# Mutating a nanobody against acylphosphatase

The target is acylphosphatase from a Cloacimonadota bacterium.

Target sequence: MAVWELTVTGRVQGVGFRWFVKRLALGMEVTGWVRNMPDSSVLVLAQAQEDVLNVFVSLMRLGNSRASVAKIDISPLDDSKDYYDFEIRK

Starting nanobody, numbered sequentially along the chain: QVQLVESGGGSVQAGGSLRLSCAASGVTFDILSMGWFRQAPGKQREFVAAIILIVDYPYYADSVKGRFTITRDNAKNTMYLQMDSLKPEDTAVYYCNAKKSGRGLGRAQYWGQGTQVTVSS

Folding the sequences together gives this model.
């Protein structure tokens, strides 16, 4: 199990991207959360096996039809907290 | 509710091939992913392969990459697992799995009854 903090930049707010990320996570058993950030980025906290997280990031780069993902910065965390769901945070 | 029915299991010698099918019926329009798990006697159920339907993307456990191929026929609500270069270690009951949106943890899961795959040396 790994926990990654993912900073997503591009045209990613106001385009249904957080909902896309939640549905992707639920289909892959990724837990954590997603939120819009004041700087127009989207922040994702994702917990899963590392192989699953690699696929999850690759699929987030594809985005939904209205989003344009320019960059995803990956910050692995040394976090002992467990996440049991995947939610959109405000 | 979703019902899943597996077929195509059987016995083959090592190096052989089999193709599994999983037909989905019932309320199928909100399925997020479909996949295959397997369980050998005395072992825990393990992931084999899945298709993430919202992006039409297949992914595999490392132990089966390059040997197994998962595909889906949307018109028939049927998923297939082509298993090539089979090894005795692939012997297990194979279960079809579907995930939908749900309350609480955000999804519901459905399982088939399983189909036996036996690979002899």
């Amino acid at each position: 199990m790994a926990v990654w903090e993912l900073t997503v930049t591009g045209r990613v707010q106001g385009v249904g991207f957080r909902w896309f990320v939640k549905r992707l996570a639920l289909g892959m058993e990724v837990t954590g959360w997603v939120r819009n950030m004041p700087d127009s980025s989207v922040l994702v906290l994702a917990q899963a096996q590392e192989d699953v997280l690699n696929v999850f990031v690759s699929l987030m780069r594809l985005g939904n039809s209205r989003a344009s993902v320019a960059k995803i910065d990956i910050s692995p965390l040394d976090d002992s907290k467990d996440y049991y769901d995947f939610e959109i945070r405000k | 509710q979703v019902q899943l029915v597996e077929s195509g299991g059987g016995s083959v010698q090592a190096g052989g091939s089999l193709r599994l099918s999983c037909a989905a019926s019932g309320v199928t329009f909100d399925i997020l992913s479909m996949g295959w798990f397997r369980q050998a006697p005395g072992k825990q159920r393990e992931f084999v392969a899945a298709i993430i339907l919202i992006v039409d993307y297949p992914y595999y456990a490392d132990s089966v990459k390059g040997r197994f191929t998962i595909t889906r026929d949307n018109a028939k609500n049927t998923m297939y697992l082509q298993m090539d270069s089979l090894k005795p270690e692939d012997t297990a009951v194979y279960y079809c799995n579907a995930k939908k949106s749900g309350r609480g943890l955000g999804r519901a899961q459905y399982w088939g009854q399983g189909t036996q795959v036996t690979v002899s040396s």

All structures and binding effects here are predicted by computation, and none has been measured.

## Candidate 1

What does S to N at binder position 33 do to affinity for the target?

It lowers predicted affinity, so the starting design remains the reference, the best design so far. In CDR1, S33 rests against target G27 and hydrogen-bonds to its backbone. N33 keeps the bond but loses the packing. The pose shifts, and although binder F29 gains a backbone bond to target R23, binder L32 and Y59 lose contact with target G27 and M28, respectively. Glycine allows a close approach, which probably favors a small partner.

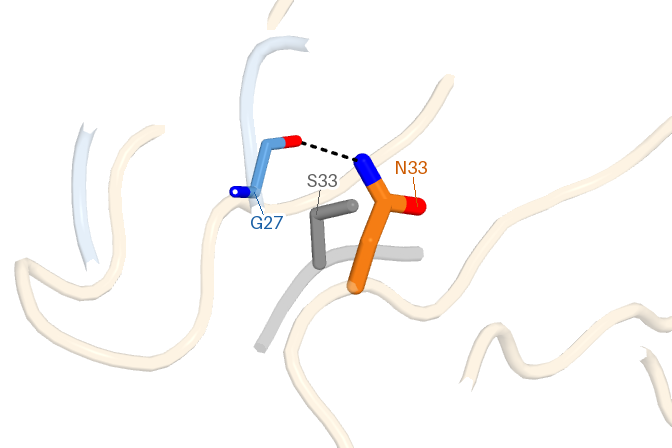
S to N at position 33 beside target G27, with the old side chain gray, the new one orange and target residues blue. In every panel, a dashed line is a polar contact in that particular model; the description keeps to bonds found in a majority of the models.

## Candidate 2

Do L to Q at position 32, I to F at 54 and V to E at 55 weaken or strengthen binding?

They greatly weaken predicted binding and are dropped. In the reference, binder L32 touches target L26 and G27, while in CDR2, I54 meets target F20, R23 and L24, and V55 meets target F20 and L59. The candidate has no reliable pose. Polarity, bulk and charge could each disturb this largely hydrophobic surface.

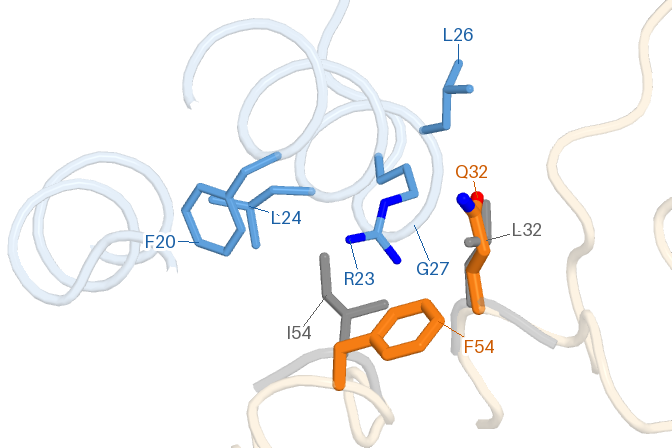
L to Q at 32 and I to F at 54, overlaid on the earlier pose near target F20, R23, L24, L26 and G27.

## Candidate 3

Is binding tighter or looser after I to F at position 52?

It is predicted to be much looser, and the reference stands. Binder I52 in CDR2 lies against target M28, but with F52 no dependable complex emerges. Both side chains are hydrophobic, so the likely difficulty is fitting a rigid ring into the space.

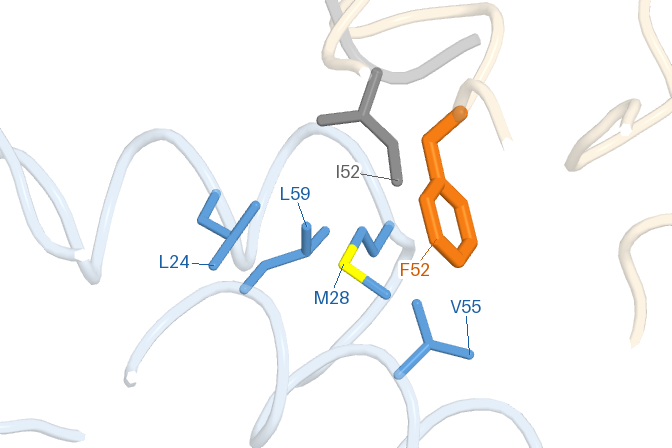
I to F at 52 among target L24, M28, V55 and L59.

## Candidate 4

How do L to F at position 32, G to L at 102 and R to S at 107 affect recognition of the target?

Predicted recognition suffers badly, and none is kept. The pose becomes uncertain. In CDR3, binder G102 has no stable contact to lose, but serine cannot reproduce R107's salt bridge with target E29. A ring at 32 may also crowd target L26 and G27.

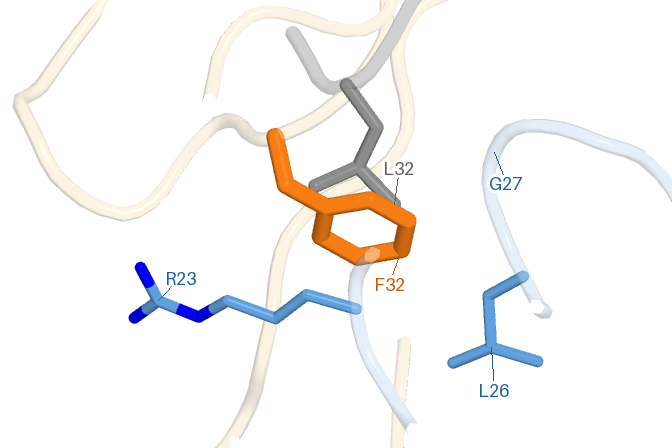
L to F at 32 near target R23, L26 and G27.

## Candidate 5

With I to V at position 52, Y to I at 59 and L to F at 105, is the binder stronger or weaker than the reference?

It is a weaker binder in the prediction and is set aside. Binder positions 52 and 59, both in CDR2, still touch target M28. In CDR3, L105 grazes target L26 and D85, whereas F105 finds no lasting contact, and binder L32 loses target G27. Smaller side chains may cover M28 less well, but no mutation is isolated.

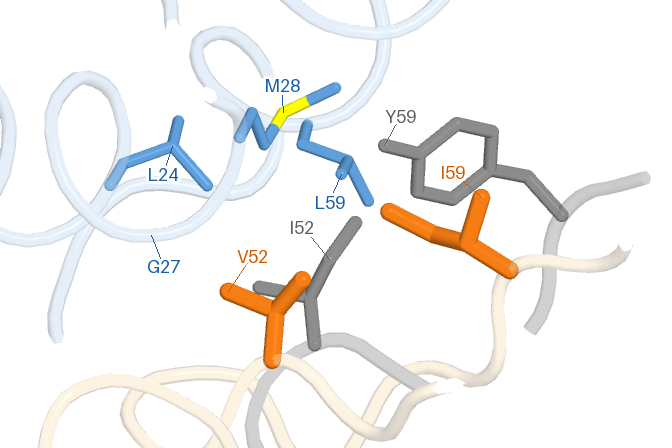
I to V at 52 and Y to I at 59 near target L24, G27, M28 and L59.

## Candidate 6

What happens to affinity with Y to V at position 57, Y to Q at 59 and R to L at 107?

Predicted affinity falls sharply, leaving the reference unchanged. Binder Y57 and Y59 cover target L59 and M28, respectively, and R107 pairs with target E29. The candidate finds no convincing placement, perhaps because it gives up both rings and the charge at once.

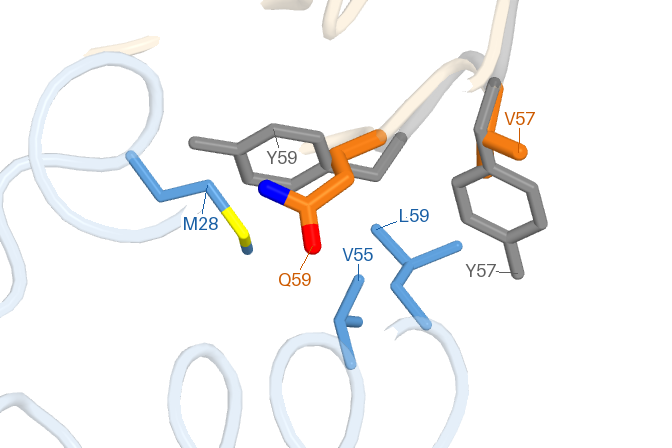
Y to V at 57 and Y to Q at 59, overlaid on the earlier pose near target M28, V55 and L59.

## Candidate 7

Is binding weakened or strengthened by I to T at position 31, S to A at 33 and R to S at 107?

It is greatly weakened in the model, so all are discarded. Binder A33 still touches target G27 but lacks the hydroxyl that bonds to it. S107 loses the salt bridge to target E29, and binder I54 loses target L24. New backbone bonds from binder F29 and T31 to target R23 apparently cannot compensate.

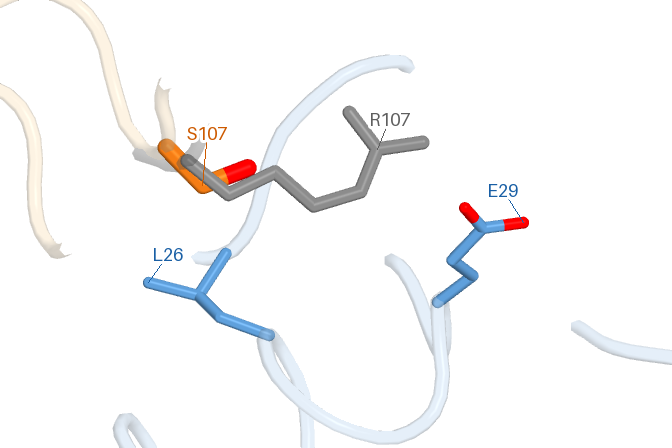
R to S at 107 near target L26 and E29.

## Candidate 8

Does Y to K at position 59 make binding tighter or looser?

The prediction is looser, and tyrosine stays. Binder Y59 lies against target M28, which K59 only brushes. The pose moves: binder F29 and I31 gain backbone bonds to target R23, and I52 reaches target G27, but binder L32 and S33 lose their hold on G27. A flexible, charged side chain is probably a poor cover for methionine.

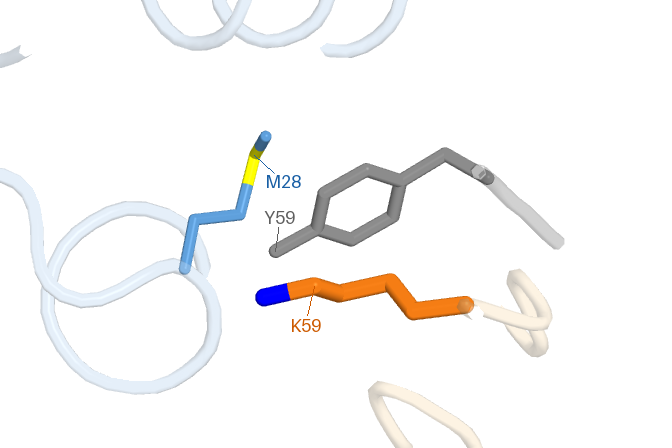
Y to K at 59 beside target M28.

## Candidate 9

What is the effect of S to L at position 101 on recognition?

Predicted recognition improves, and this candidate becomes the reference. Binder S101 in CDR3 has no consistent contact, whereas L101 packs against target W19. Binder L105 also gains a backbone bond to target K22, and R107 bonds to the backbone of target V30. Leucine plausibly buries part of the tryptophan ring and helps settle the loop.

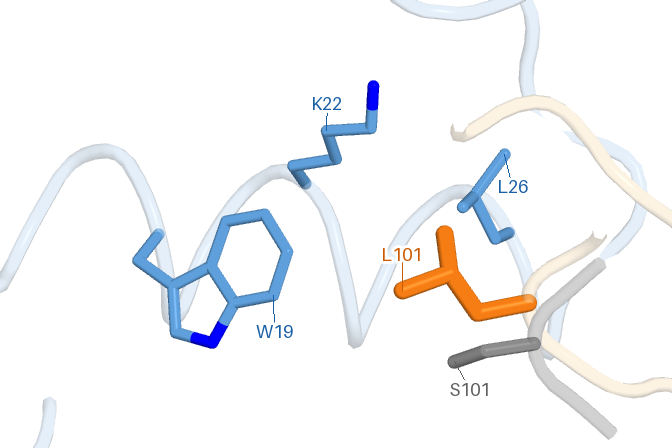
S to L at 101 near target W19, K22 and L26.

## Candidate 10

Which better describes the candidate with I to V at position 52, stronger or weaker than the reference?

Neither, as it is predicted to bind about equally, and the reference stays. Binder I52 now touches target L24 and M28, while V52 retains only M28. This position seems to tolerate a slightly smaller branched side chain better than the ring in candidate 3.

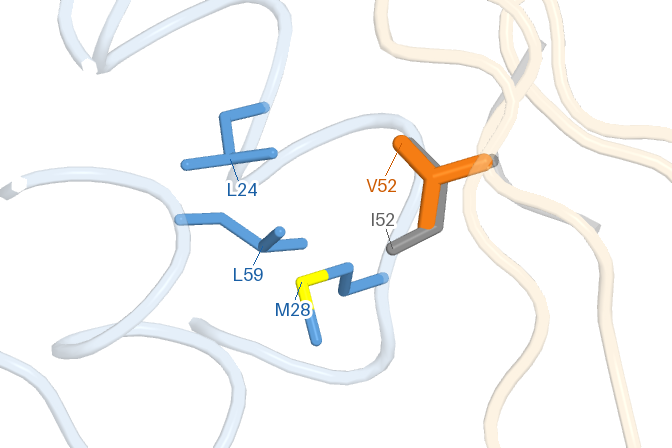
I to V at 52 near target L24, M28 and L59.

## Candidate 11

What do L to F at position 32, Y to T at 57 and R to N at 107 do to affinity?

They lower predicted affinity steeply and are not kept. In the reference, binder L32 and R107 touch target L26, Y57 covers target V55 and L59, and R107 bonds to the target backbone at A25, L26 and V30. No trustworthy pose remains, so the cause cannot be traced to one mutation.

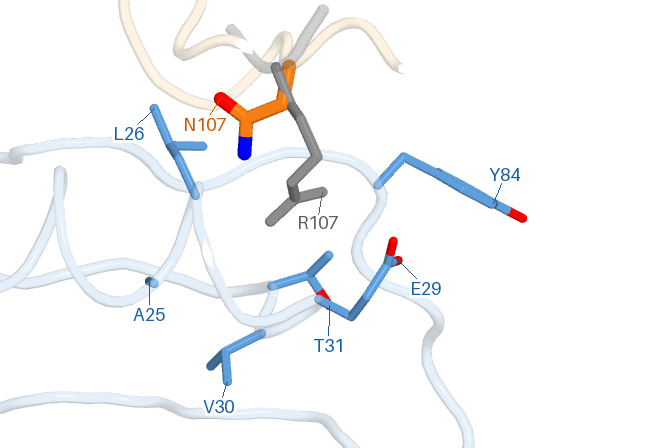
R to N at 107, overlaid on the earlier pose near target A25, L26, E29, V30, T31 and Y84.

## Candidate 12

Do F to S at position 29, P to G at 58 and L to G at 105 strengthen or weaken binding?

They strengthen predicted binding, and all pass into the new reference. Binder positions 29 in CDR1 and 58 in CDR2 make no steady contact before or after. G105 keeps the bond to target K22, which uses the binder's backbone and needs no side chain. The contacts do not explain the gain.

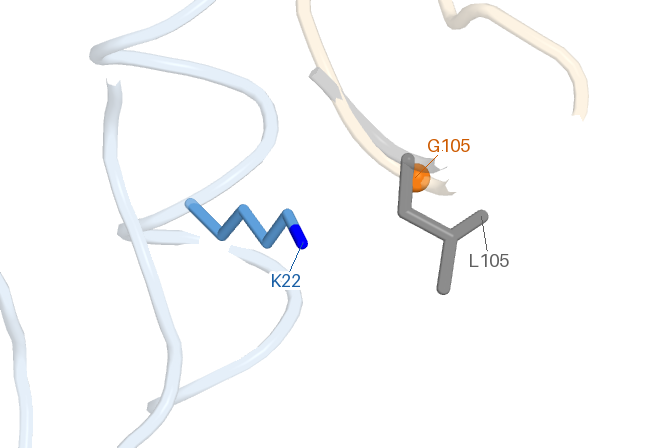
L to G at 105 beside target K22.

## Candidate 13

Is binding tighter or looser after I to V at position 52, Y to V at 57 and R to A at 107?

It is computed to be tighter, making this the reference. Binder V52 keeps target L24 and M28, and V57 keeps target L59 but releases target V55. A107 gives up arginine's bonds to the target backbone yet still touches target L26.

Elsewhere, binder V55 reaches target L62. Target E29 loses binder F37 but gains packing from K99 and a hydrogen bond from Q109. Smaller side chains may let neighbors settle closer, though the credit belongs to the set.

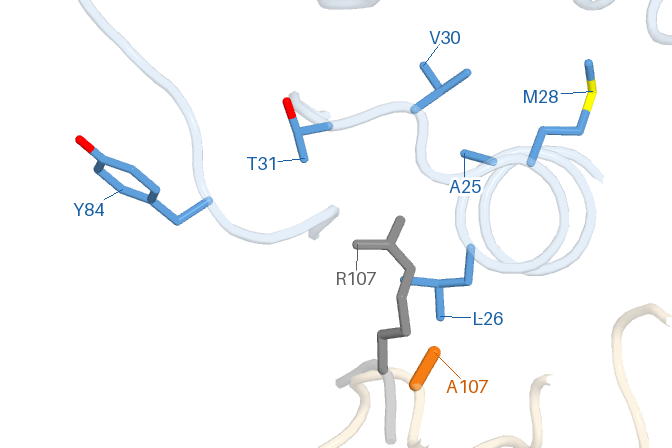
R to A at 107 near target A25, L26, M28, V30, T31 and Y84.

## Candidate 14

How does recognition change with D to R at position 30, L to F at 32 and G to Y at 105?

It suffers heavily in the prediction, and the reference holds. The binder adopts a different pose. Its residue 32 moves from target R23 and L26 to target V55 and L59, Y105 meets target N54 instead of bonding to K22, and R30 loses D30's faint contact with target R23. The larger side chains may not fit the original arrangement.

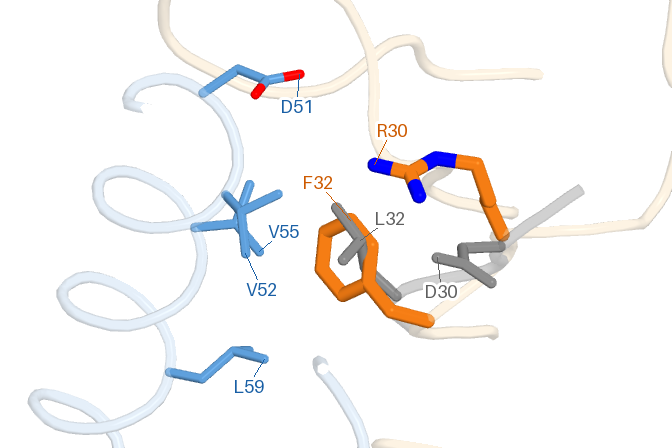
L to F at 32 and D to R at 30, with the old binder overlaid on the new pose near target D51, V52, V55 and L59.

## Candidate 15

Do I to T at position 31, K to R at 99 and Q to N at 109 give a stronger or a weaker binder?

Neither: predicted binding is about the same, and they are not adopted. In CDR3, binder R99 preserves the salt bridge to target E29 and adds bonds to the backbone of target L26 and G27. Binder T31 skims target R23, and S29 gains a backbone bond to it. However, the shorter N109 loses its bond to target E29, and A107 leaves target L26. Gains and losses may cancel.

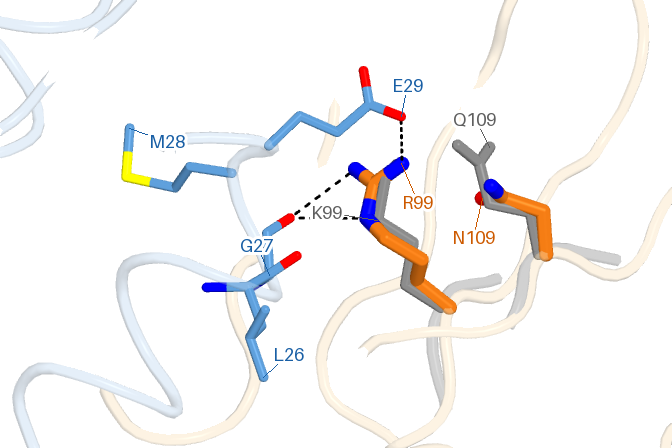
K to R at 99 and Q to N at 109 near target L26, G27, M28 and E29.

## Candidate 16

How does affinity respond to L to V at position 32, S to E at 33 and G to E at 105?

Predicted affinity drops greatly, and the reference is retained. The candidate has no well-defined pose. Binder V32 may fall short of target R23 and L26, E33 brings bulk and charge to the close contact with target G27, and E105 could disturb the backbone bond to target K22.

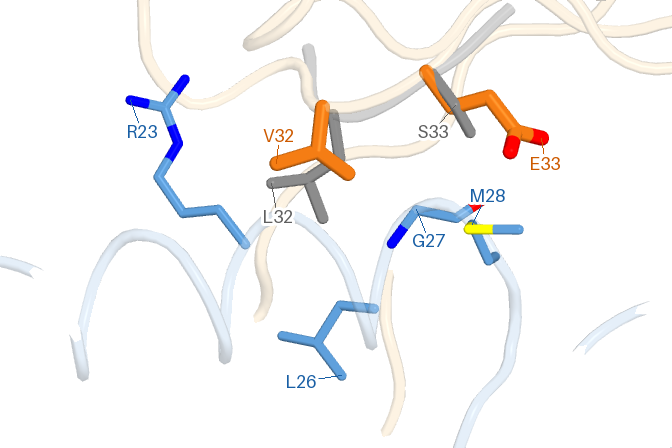
L to V at 32 and S to E at 33 near target R23, L26, G27 and M28.

## Candidate 17

Is binding strengthened or weakened by L to Y at position 32, L to Y at 101 and A to V at 107?

Modelled binding is far weaker, so none carries forward. Binder L32 and A107 both touch target L26, and L101 touches target W19. Each mutation enlarges a side chain already in contact, so crowding could explain why no credible complex forms.

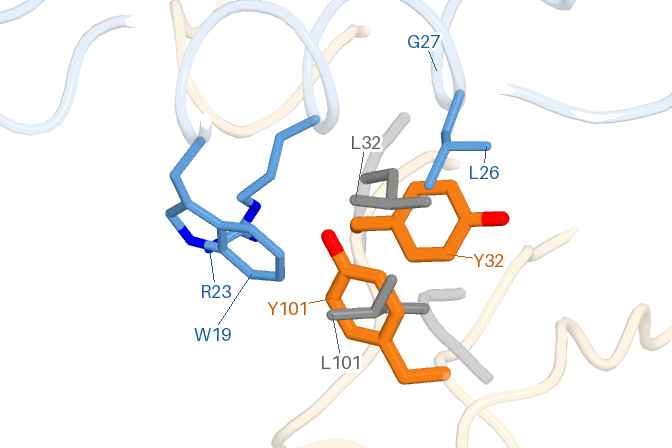
L to Y at 32 and 101 near target W19, R23, L26 and G27.

## Candidate 18

Does Y to D at position 59 tighten or loosen binding?

It is expected to loosen binding greatly, and tyrosine is kept. Binder Y59 covers target M28 and V55, while D59 leaves the pose unresolved. As with lysine, a charge replaces a broad ring beside hydrophobic residues, probably leaving them poorly covered.

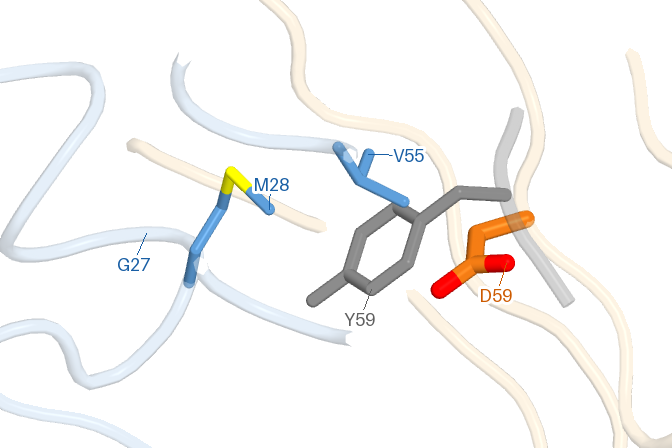
Y to D at 59 near target G27, M28 and V55.

## Candidate 19

What do L to F at position 32, S to Q at 33 and I to M at 54 mean for recognition?

Predicted recognition suffers severely, and the reference is unchanged. In it, binder L32 meets target R23 and L26, S33 bonds to target G27, and I54 meets target F20 and R23. The candidate cannot be placed reliably. Extra bulk in CDR1 is a plausible cause, but methionine's share is unknown.

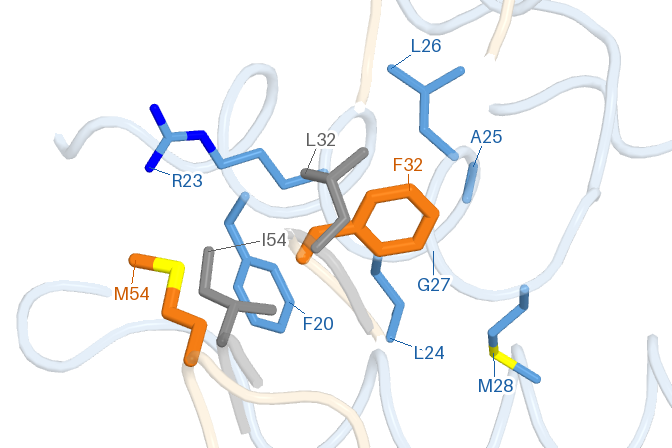
L to F at 32 and I to M at 54, overlaid on the earlier pose near target F20 and R23 through M28.

## The resulting design

Candidate 13 is the best overall, with a confidently modelled interface and far better predicted binding than the start. It carries F to S at 29, I to V at 52, Y to V at 57, P to G at 58, S to L at 101, L to G at 105 and R to A at 107.

Final sequence: QVQLVESGGGSVQAGGSLRLSCAASGVTSDILSMGWFRQAPGKQREFVAAIVLIVDVGYYADSVKGRFTITRDNAKNTMYLQMDSLKPEDTAVYYCNAKKLGRGGGAAQYWGQGTQVTVSS

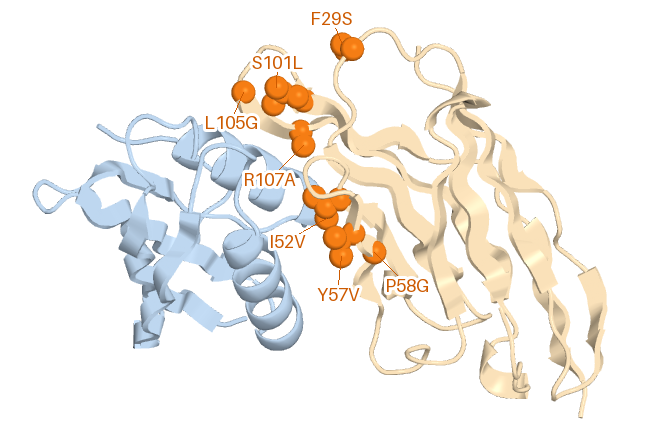
The final complex, with the target pale blue, the binder pale orange and side chains that differ from the start as orange spheres.

## What this target wants from a binder

The predictions favor aliphatic side chains against the target's helices. Binder V52, I54, V55 and V57 together cover target F20, R23, L24, M28, L59 and L62, while Y59 lays a ring against target M28 and V55. Leucine at 101 reaches target W19 and is the only gain traced to a single mutation.

Around target L26 and G27, they favor leucine at binder position 32, a small hydrogen-bonding serine at 33 and, in the final setting, alanine at 107. Target E29 suits a positive charge at binder position 99 with glutamine at 109, and glycine at 105 suffices for the backbone bond to target K22.

The predictions argue against a ring at binder position 52, a charge at 59 and a larger side chain at 33. Every candidate that replaces binder L32 also fares far worse, although each carries other mutations too.